# Minibinder mutations against an HK97 gp10 family phage protein

The target was an HK97 gp10 family phage protein.

Target sequence: MAGGSGRVRVDGLNKAVRALRKSGADMQDMSVLMHAIGMTVVLAARPEAPYLSGALQGTIRAGRGKTKAVVRAGSARVPYAGVEHYGWPAHNIPAHPFLTDALRSQQADIYDQLDRGLMAILAKNGLPD

Starting binder: EGLNLAMKDGFAYLYSNAYPDEPVVQRFDLDDGSADEPVPFSELSEEAQEEIRELFDDFDEDE

Here is the predicted structure of the unmutated complex.
């Protein structure tokens, strides 16, 4: 059953990071992995975001955390990402939770990428998975 | 800035720093797909506030 062991995989991530740091491994491969996981969410979120002028969709991007995957939506010129996500009833704006929808639809792929990516990084550094 | 997401420890945390009157935080469970109700950041304990700050503190923006 896909995705049923997410917390175990996350515990394995922390253990892997600790092992990599103890071995002196470069953490750049971890940053690349975290960015790829973030991009999985970005690519799923863009079609779910409200289409007004396409501007909000264009602000959805992945960051490069070293120990976590990060996604952002919005910018100085598009400050309404949170309002569109959660809604604002007083201004007749319904919720369009495009990040949580993306997370829900991509849960299995996120864990697959994490598992495969961690195994590859550990193997490259001579560590057991 | 707007809306930020970080995935850690089987959860995803969403932080909106401009919605609508004050910052809110929401937790999403990556295992079962459930989302907690968003909570104003100011209503979190000092420990929880610090954990949220640290969660987004080492983020490098790459555009």
């Amino acid at each position: 059953m896909a995705g049923g062991s997410g917390r175990v995989r996350v515990d394995g991530l922390n253990k892997a990071v600790r092992a990599l740091r103890k071995s002196g491994a470069d953490m750049q491969d971890m940053s690349v992995l975290m960015h790829a996981i973030g991009m999985t969410v970005v690519l799923a979120a863009r079609p779910e975001a409200p289409y007004l002028s396409g501007a909000l969709q264009g602000t959805i991007r992945a960051g490069r955390g070293k120990t976590k995957a990060v996604v952002r939506a919005g910018s100085a010129r598009v400050p309404y990402a949170g309002v569109e996500h959660y809604g604002w009833p007083a201004h007749n704006i319904p919720a369009h939770p495009f990040l949580t929808d993306a997370l829900r639809s991509q849960q299995a792929d996120i864990y697959d990428q994490l598992d495969r990516g961690l195994m590859a990084i550990l193997a490259k550094n001579g560590l057991p998975d | 800035e707007g809306l930020n997401l970080a995935m850690k420890d089987g959860f995803a945390y969403l932080y909106s720093n401009a919605y609508p009157d004050e910052p809110v935080v929401q937790r999403f469970d990556l295992d079962d797909g459930s989302a907690d109700e968003p909570v104003p950041f100011s209503e979190l304990s000092e420990e929880a506030q610090e954990e949220i700050r640290e969660l987004f503190d080492d983020f490098d923006e790459d555009e």

All structures, and all verdicts on whether a mutation strengthened, weakened or maintained binding, came from computation rather than measurement.

## Trial 1: Q26→K, D31→E, F59→Y

Binder Q26 hydrogen-bonded to target Y86, D31 to target G6, Q107 and Y111, and F59 lay against target G63, V70 and R72. The triple mutant underperformed the starting design in silico. Y59 gained a hydrogen bond to target R72, but K26 lost its bond and E31 kept only the one to target Q107. These polar losses may have outweighed the gain.

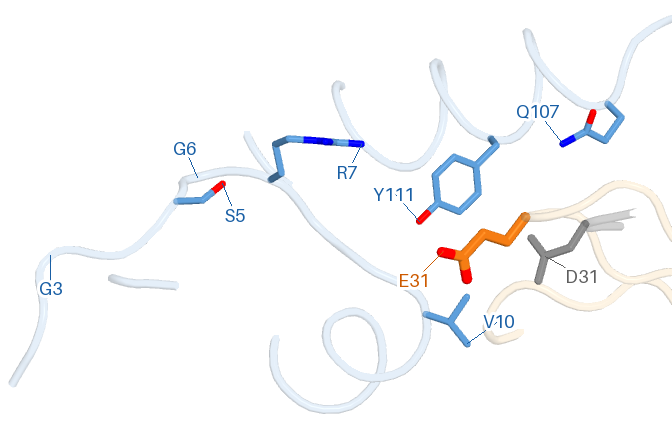
D31→E beside target G6, R7, Q107 and Y111, with the old side chain gray, the new one orange and target residues blue. Only one of the repeated predictions is pictured each time, with dashes for its possible hydrogen bonds; only those that persist from model to model count as bonds in the text.

## Trial 2: L3→T, D32→K

Binder L3, on the first strand, nestled against target A81, H85 and L99, while D32 only grazed target Q107. The calculation disfavored this pair. T3 kept the backbone pairing with target A73 and hydrogen-bonded to target G82, but lost target A81 and H85. K32 stayed peripheral, so reduced hydrophobic packing at position 3 was the likelier cause.

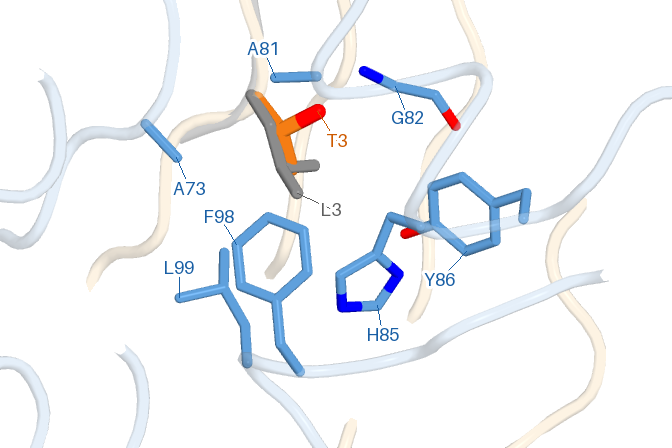
L3→T among target A73, A81, G82, H85 and L99.

## Trial 3: L5→Y, Y19→Q, D31→L

Binder L5 contacted target V71, L99 and L103, Y19 touched target G82, V83 and G87, and D31 hydrogen-bonded to target G6, Q107 and Y111. The mutations were predicted to destabilize the complex severely, and no reliable binding mode emerged. Crowding by tyrosine, loss of the ring at position 19 and leucine's inability to form side-chain hydrogen bonds could each have contributed.

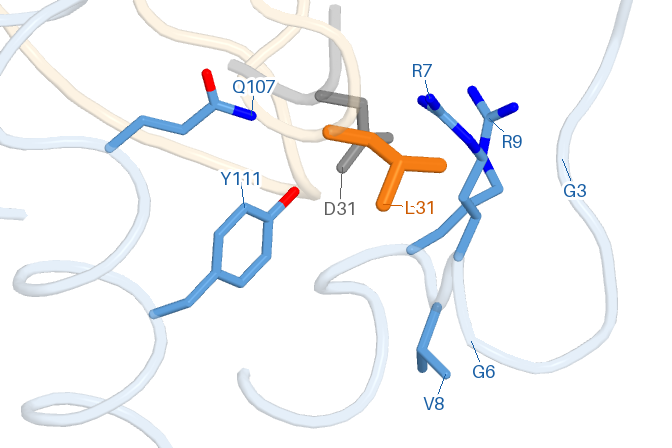
D31→L near target G6, R7, Q107 and Y111.

## Trial 4: A35→V, D60→E

Binder loop residue A35 brushed target R104, and D60 formed a backbone hydrogen bond with target R64. Predicted stability was essentially unchanged, and the baseline was retained. V35 remained marginal, and E60 kept the bond, which needs no particular side chain. Binder D31 lost its bonds to target Q107 and Y111 without evident cost, so those bonds alone may not explain the earlier declines.

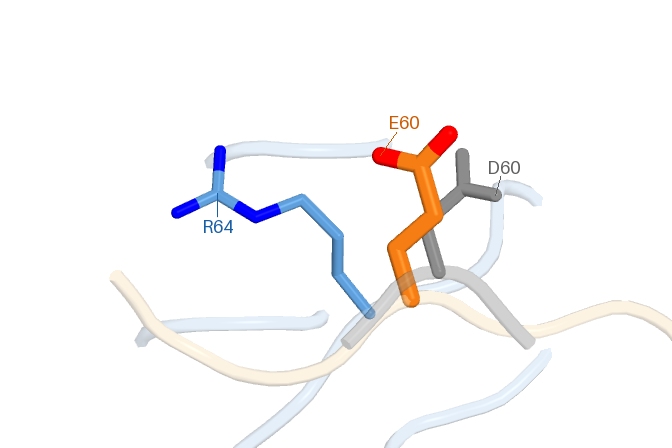
D60→E next to target R64.

## Trial 5: Q26→L, L30→I

Binder Q26 both rested on and hydrogen-bonded to target Y86, while L30 touched target Y111 and bonded through its backbone to target Q107. In silico, the variant underperformed the baseline. I30 reproduced both interactions, whereas L26 kept only the nonpolar contact. The missing hydrogen bond was a plausible cause, though isoleucine's different branching may also have mattered.

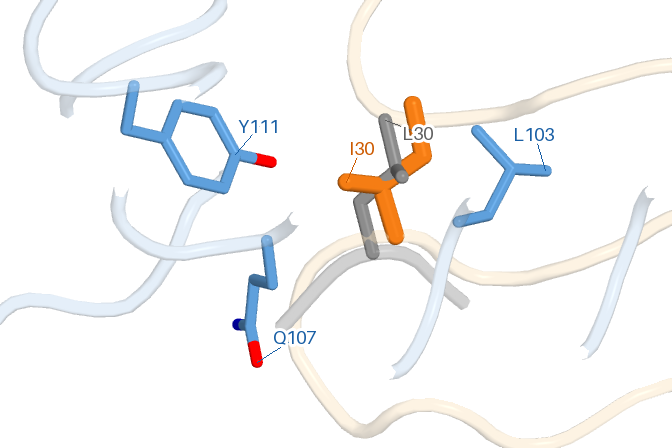
L30→I with target L103, Q107 and Y111.

## Trial 6: G2→P, M7→L

Binder G2 skimmed target A73, and M7 paired with the backbone of target A69 while contacting target V41 and L103. This combination was predicted to stabilize the complex and became the baseline. P2 made only light contacts. L7 kept the pairing and shifted its packing to target I110, while binder L30 gained target L103, Q107 and I110. Leucine may have fitted this hydrophobic surface better, or proline may have stiffened the approach to the strand.

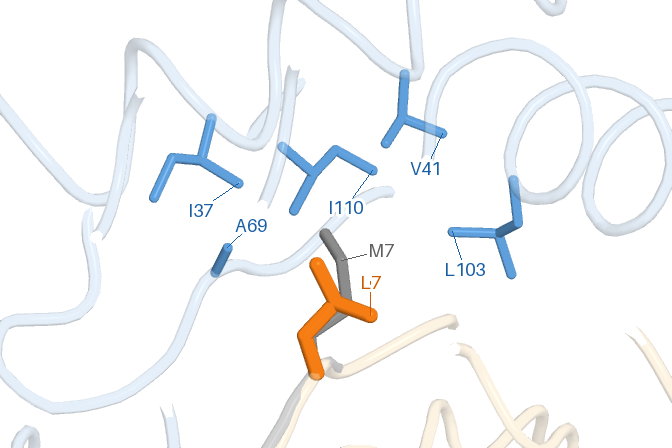
M7→L amid target I37, V41, A69, L103 and I110.

## Trial 7: E1→W, L5→A

Binder E1 now lay at the fringe of target P79, and L5 contacted target V71, L99 and L103. The variant performed on a par with the baseline in silico and was not adopted. W1 settled against target A76 and P79. A5 kept only its backbone bond to target V71, but binder L3 reached target F98, and binder L7 and A12 reached target L103. These gains may have compensated for the shorter side chain.

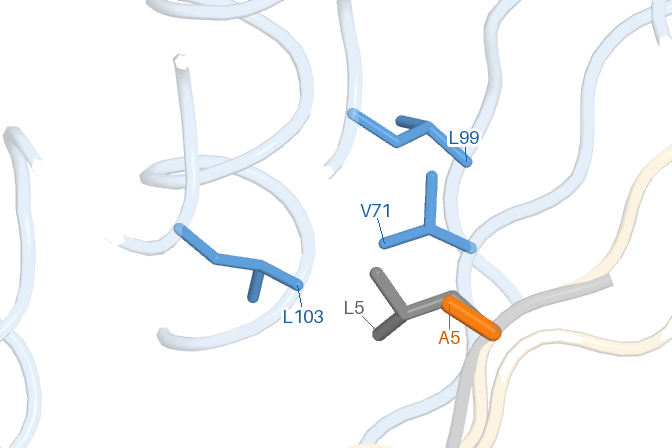
L5→A facing target V71, L99 and L103.

## Trial 8: N4→Q, L30→F

Binder N4 hydrogen-bonded to target R72, and L30 sat among target L103, Q107, I110 and Y111. The calculation strongly disfavored the mutations. Q4 preserved the bond, F30 kept all but target L103, and binder Y19 lost target G87. These modest differences did not account for so large a decline.

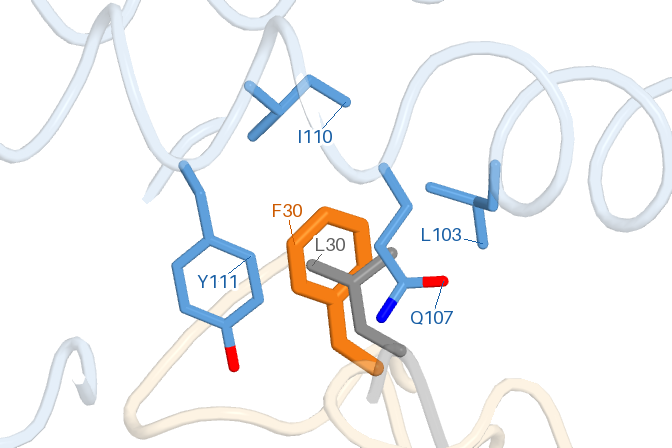
L30→F beside target L103, Q107, I110 and Y111.

## Trial 9: L3→E, A6→F

Binder L3 occupied the pocket formed by target A81, H85 and L99, while A6 lightly touched target A69 and V70. The pair underperformed badly in silico, and the binder could not be placed with confidence. Burying a carboxylate in a largely nonpolar pocket was probably costly, although the bulky phenylalanine could also have disturbed the strand.

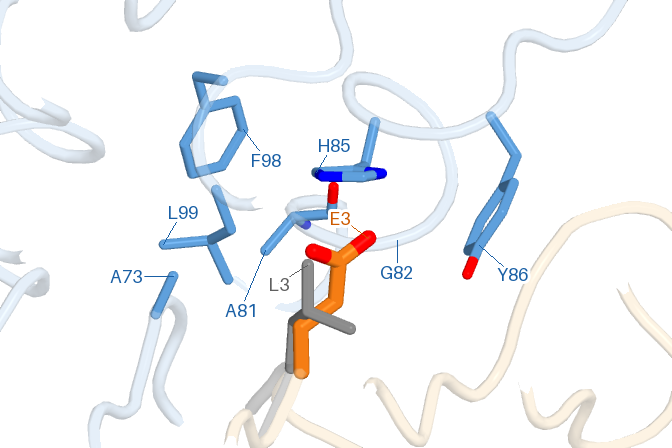
L3→E surrounded by target A73, A81, H85, F98 and L99.

## Trial 10: D21→T, L30→F

Binder D21 had no persistent partner, whereas L30 contacted target L103, Q107, I110 and Y111. A large destabilization of the complex was predicted. T21 remained unengaged, F30 lost its packing with target Q107, and binder D60 lost its bond to target R64. Two steep declines sharing L30→F suggested that an aromatic ring suited this site poorly, though the mutation was never tested alone.

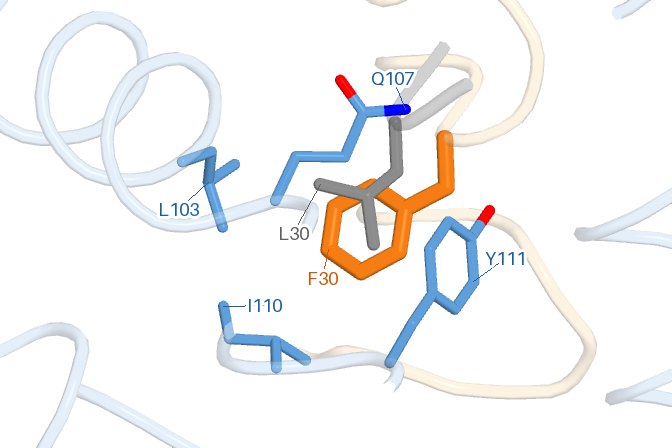
L30→F against target L103, Q107, I110 and Y111.

## Trial 11: L14→A, A35→V

Binder L14, on the second strand, covered target L99 and T100, and A35 grazed target R104. This variant was heavily disfavored by the calculation. A14 lost both contacts while gaining a backbone bond to target Y86, and binder Q26 lost its own bond to that tyrosine. Because A35→V had appeared in a neutral pair in trial 4, removal of the leucine was the likelier cause.

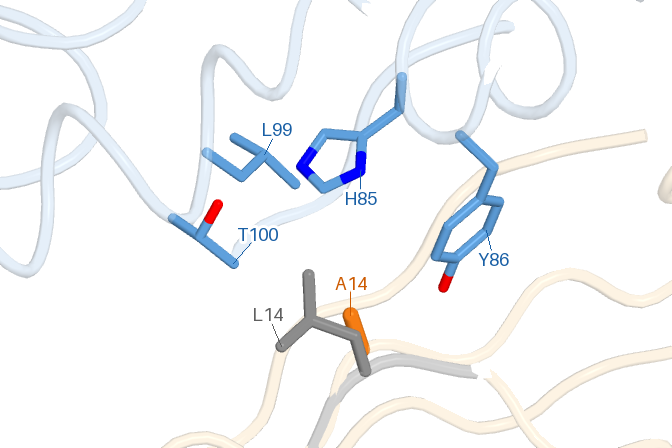
L14→A near target H85, Y86, L99 and T100.

## Trial 12: N4→L, Q26→R

Binder N4 and Q26 hydrogen-bonded to target R72 and Y86, respectively. Replacing them was predicted to destabilize the complex substantially. L4 leaned on target R72 without bonding, and R26 made only glancing contact with target Y86 and T100. Losing both polar links probably contributed, and as with lysine and leucine, arginine did not reproduce glutamine's bond.

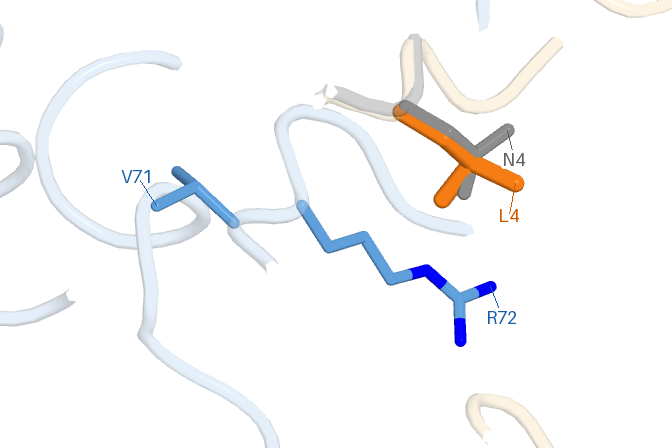
N4→L alongside target V71 and R72.

## Trial 13: L3→K, L5→F, D9→S

Binder L3 and L5 paired with the backbone of target A73 and V71 and shared target L99, while D9 touched target V10. The variant fell far below the baseline in silico. The binder docked differently: K3 and F5 disengaged, S9 met target L13, and binder Y13 took over pairing with target A69 and V71. A charge and a large ring on its packing face probably displaced the first strand.

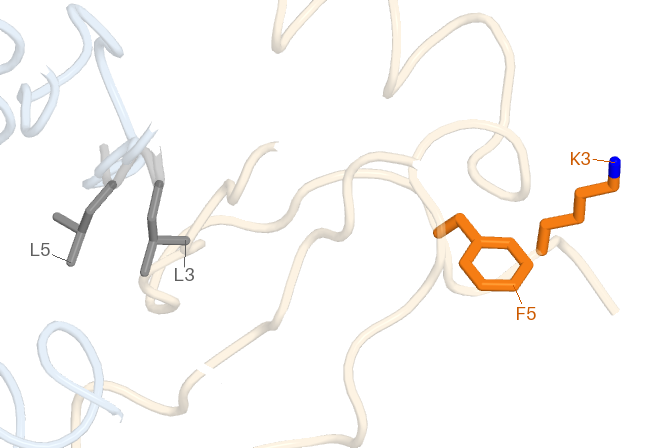
L3→K and L5→F, with the previous binder superimposed on the new model and no target residue near enough to show.

## Trial 14: L5→A, S16→A

Binder L5 contacted target V71, L99 and L103, and S16 lightly touched target G82 and Y86. The calculation favored this pair, which was carried forward as the baseline. A5 kept its backbone bond, and A16 rested against target Y86. Binder L3 gained packing with target A73 and F98, and L7 with target L103, although L30 lost some of its own. A small residue at position 5 may have let its neighbors settle in. Since L5→A was neutral alongside E1→W, the nonpolar A16 may have supplied the advantage, but neither mutation was isolated.

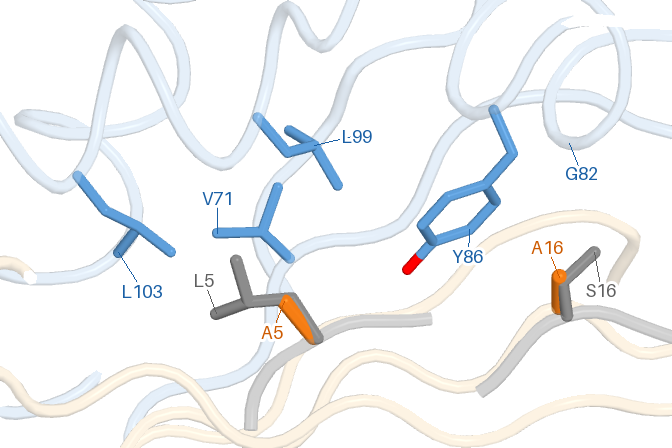
L5→A and S16→A with target V71, G82, Y86, L99 and L103.

## Trial 15: A6→S, L7→W, A35→F

Binder L7 paired with target A69 and contacted target L103 and I110. Binder A6 skirted target A69 and V70, and A35 grazed target R104. The three mutations were predicted to destabilize the complex greatly. The binder moved, leaving S6 unengaged, W7 against target K68 without its backbone pairing, and F35 on target T100, L103 and R104. Tryptophan was probably too large for the leucine site, though F35 may also have encouraged the rearrangement.

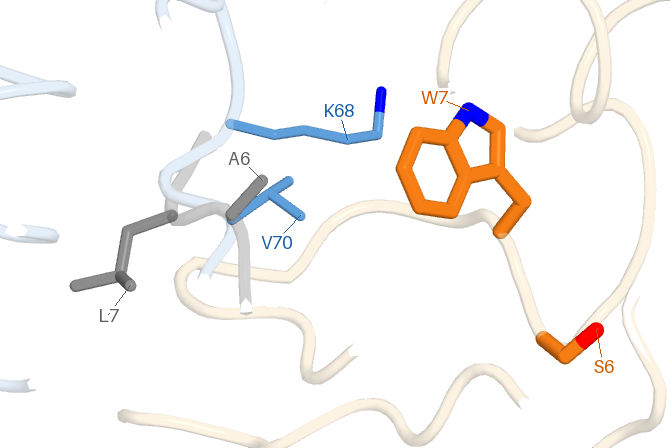
L7→W and A6→S near target K68 and V70, with the previous binder superimposed on the new model.

## Trial 16: L14→A, P20→L, D29→N

Binder L14 covered target L99 and T100, P20 lay against target W88, and D29 formed a salt bridge with target R7. The variant underperformed drastically in silico and yielded no dependable arrangement of the complex. This agreed with the earlier L14→A result, but losing a rigid proline and a charge pair could also have contributed.

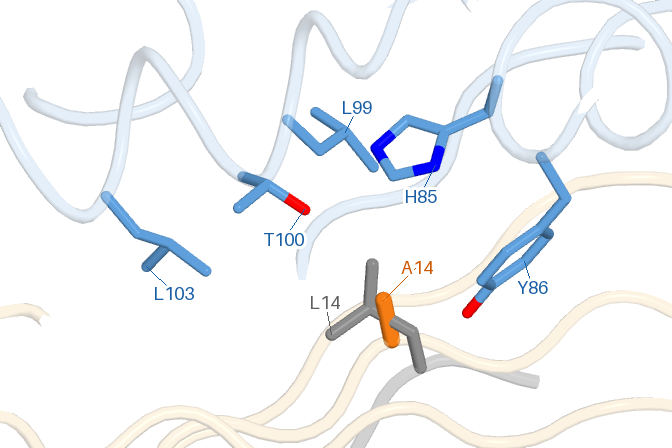
L14→A beside target H85, Y86, L99, T100 and L103.

## Trial 17: A18→M, D21→R, E63→D

Binder loop residues A18, D21 and E63 had no lasting contact with the target. The mutant outperformed the baseline in silico and replaced it. M18 spread over target G82, V83 and Y86, R21 lay against target W88 and hydrogen-bonded to the backbone of target G87, and D63 formed a salt bridge with target R64. Binder Y19 gave up contacts with target V83, Y86 and G87. The longer loop side chains plausibly covered this aromatic patch better, but all three mutations added contacts and none could be credited alone.

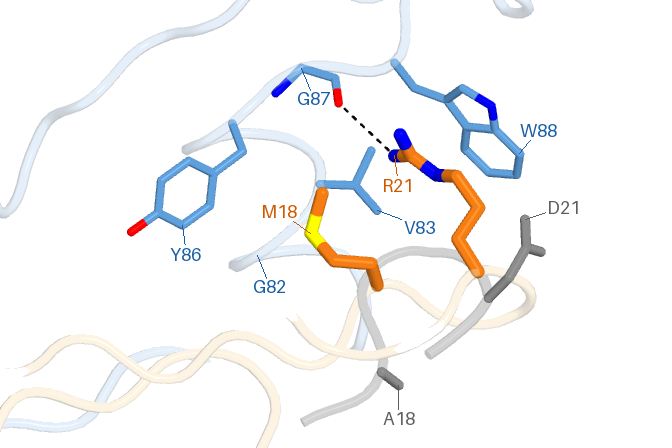
A18→M and D21→R along target G82, V83, Y86, G87 and W88.

## Trial 18: L7→R, L55→I, F59→N

Binder L7 contacted target L103 and I110, L55 bonded through its backbone to target K68, and F59 lay across target G63, R64, V70 and R72. The calculation disfavored the set by a wide margin, finding no credible docking. Arginine would have brought charge into a hydrophobic site and asparagine removed a broad aromatic surface, both likelier causes than the conservative isoleucine.

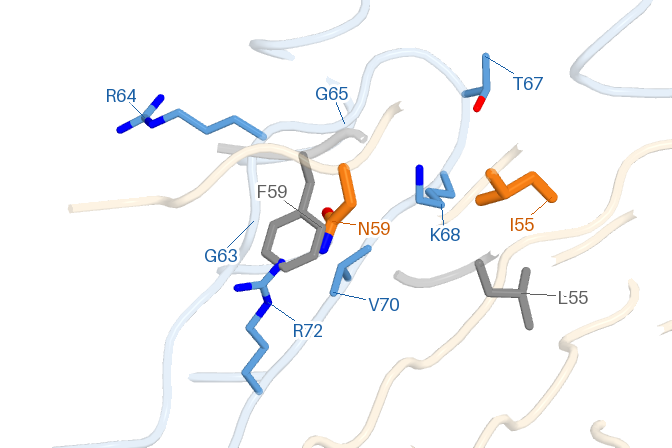
F59→N and L55→I near target G63, R64, K68, V70 and R72.

## Final design

The best design came from trial 17 and carried G2→P, L5→A, M7→L, S16→A, A18→M, D21→R and E63→D. It far outperformed the starting binder in silico, and its interface was predicted with confidence.

Final binder: EPLNAALKDGFAYLYANMYPREPVVQRFDLDDGSADEPVPFSELSEEAQEEIRELFDDFDEDD

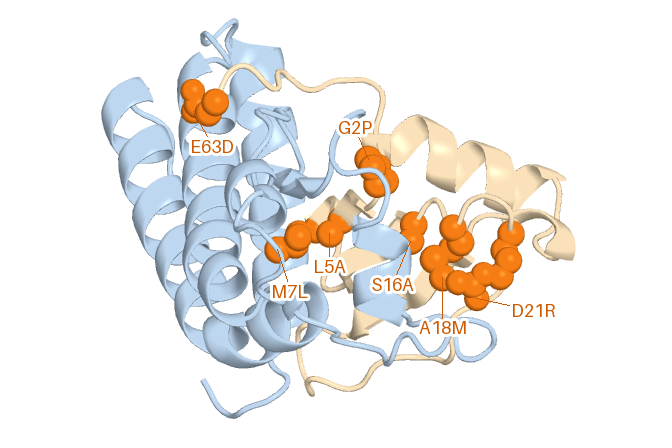
The final complex, with the target pale blue, the binder pale orange and side chains differing from the start as orange spheres.

## What the predictions favored

Because mutations were always combined, preferences at single positions remained inferences. The modelled interface centered on backbone pairing of binder positions 3, 5 and 7 with target A73, V71 and A69. The predictions favored leucine at binder positions 3, 7, 14 and 30, facing the helical surface that includes target L99, L103, I110 and Y111, with a small alanine at position 5. Binder F28 and F59 provided aromatic packing against target L103 and V70, respectively.

Around target Y86 and W88, the calculations preferred a binder with nonpolar A16, M18 and P20, a long R21 and a hydrogen-bonding Q26. The best design also kept an amide at position 4 for target R72, aspartates at 29 and 31 for target R7, and an acidic tail for target K68, R64 and R72.

The changes to avoid, according to the predictions, were polar or charged residues at binder position 3, arginine at 7, aromatic rings at 5, 7 or 30, shortening of L14, and replacements of Q26 that gave up its hydrogen bond.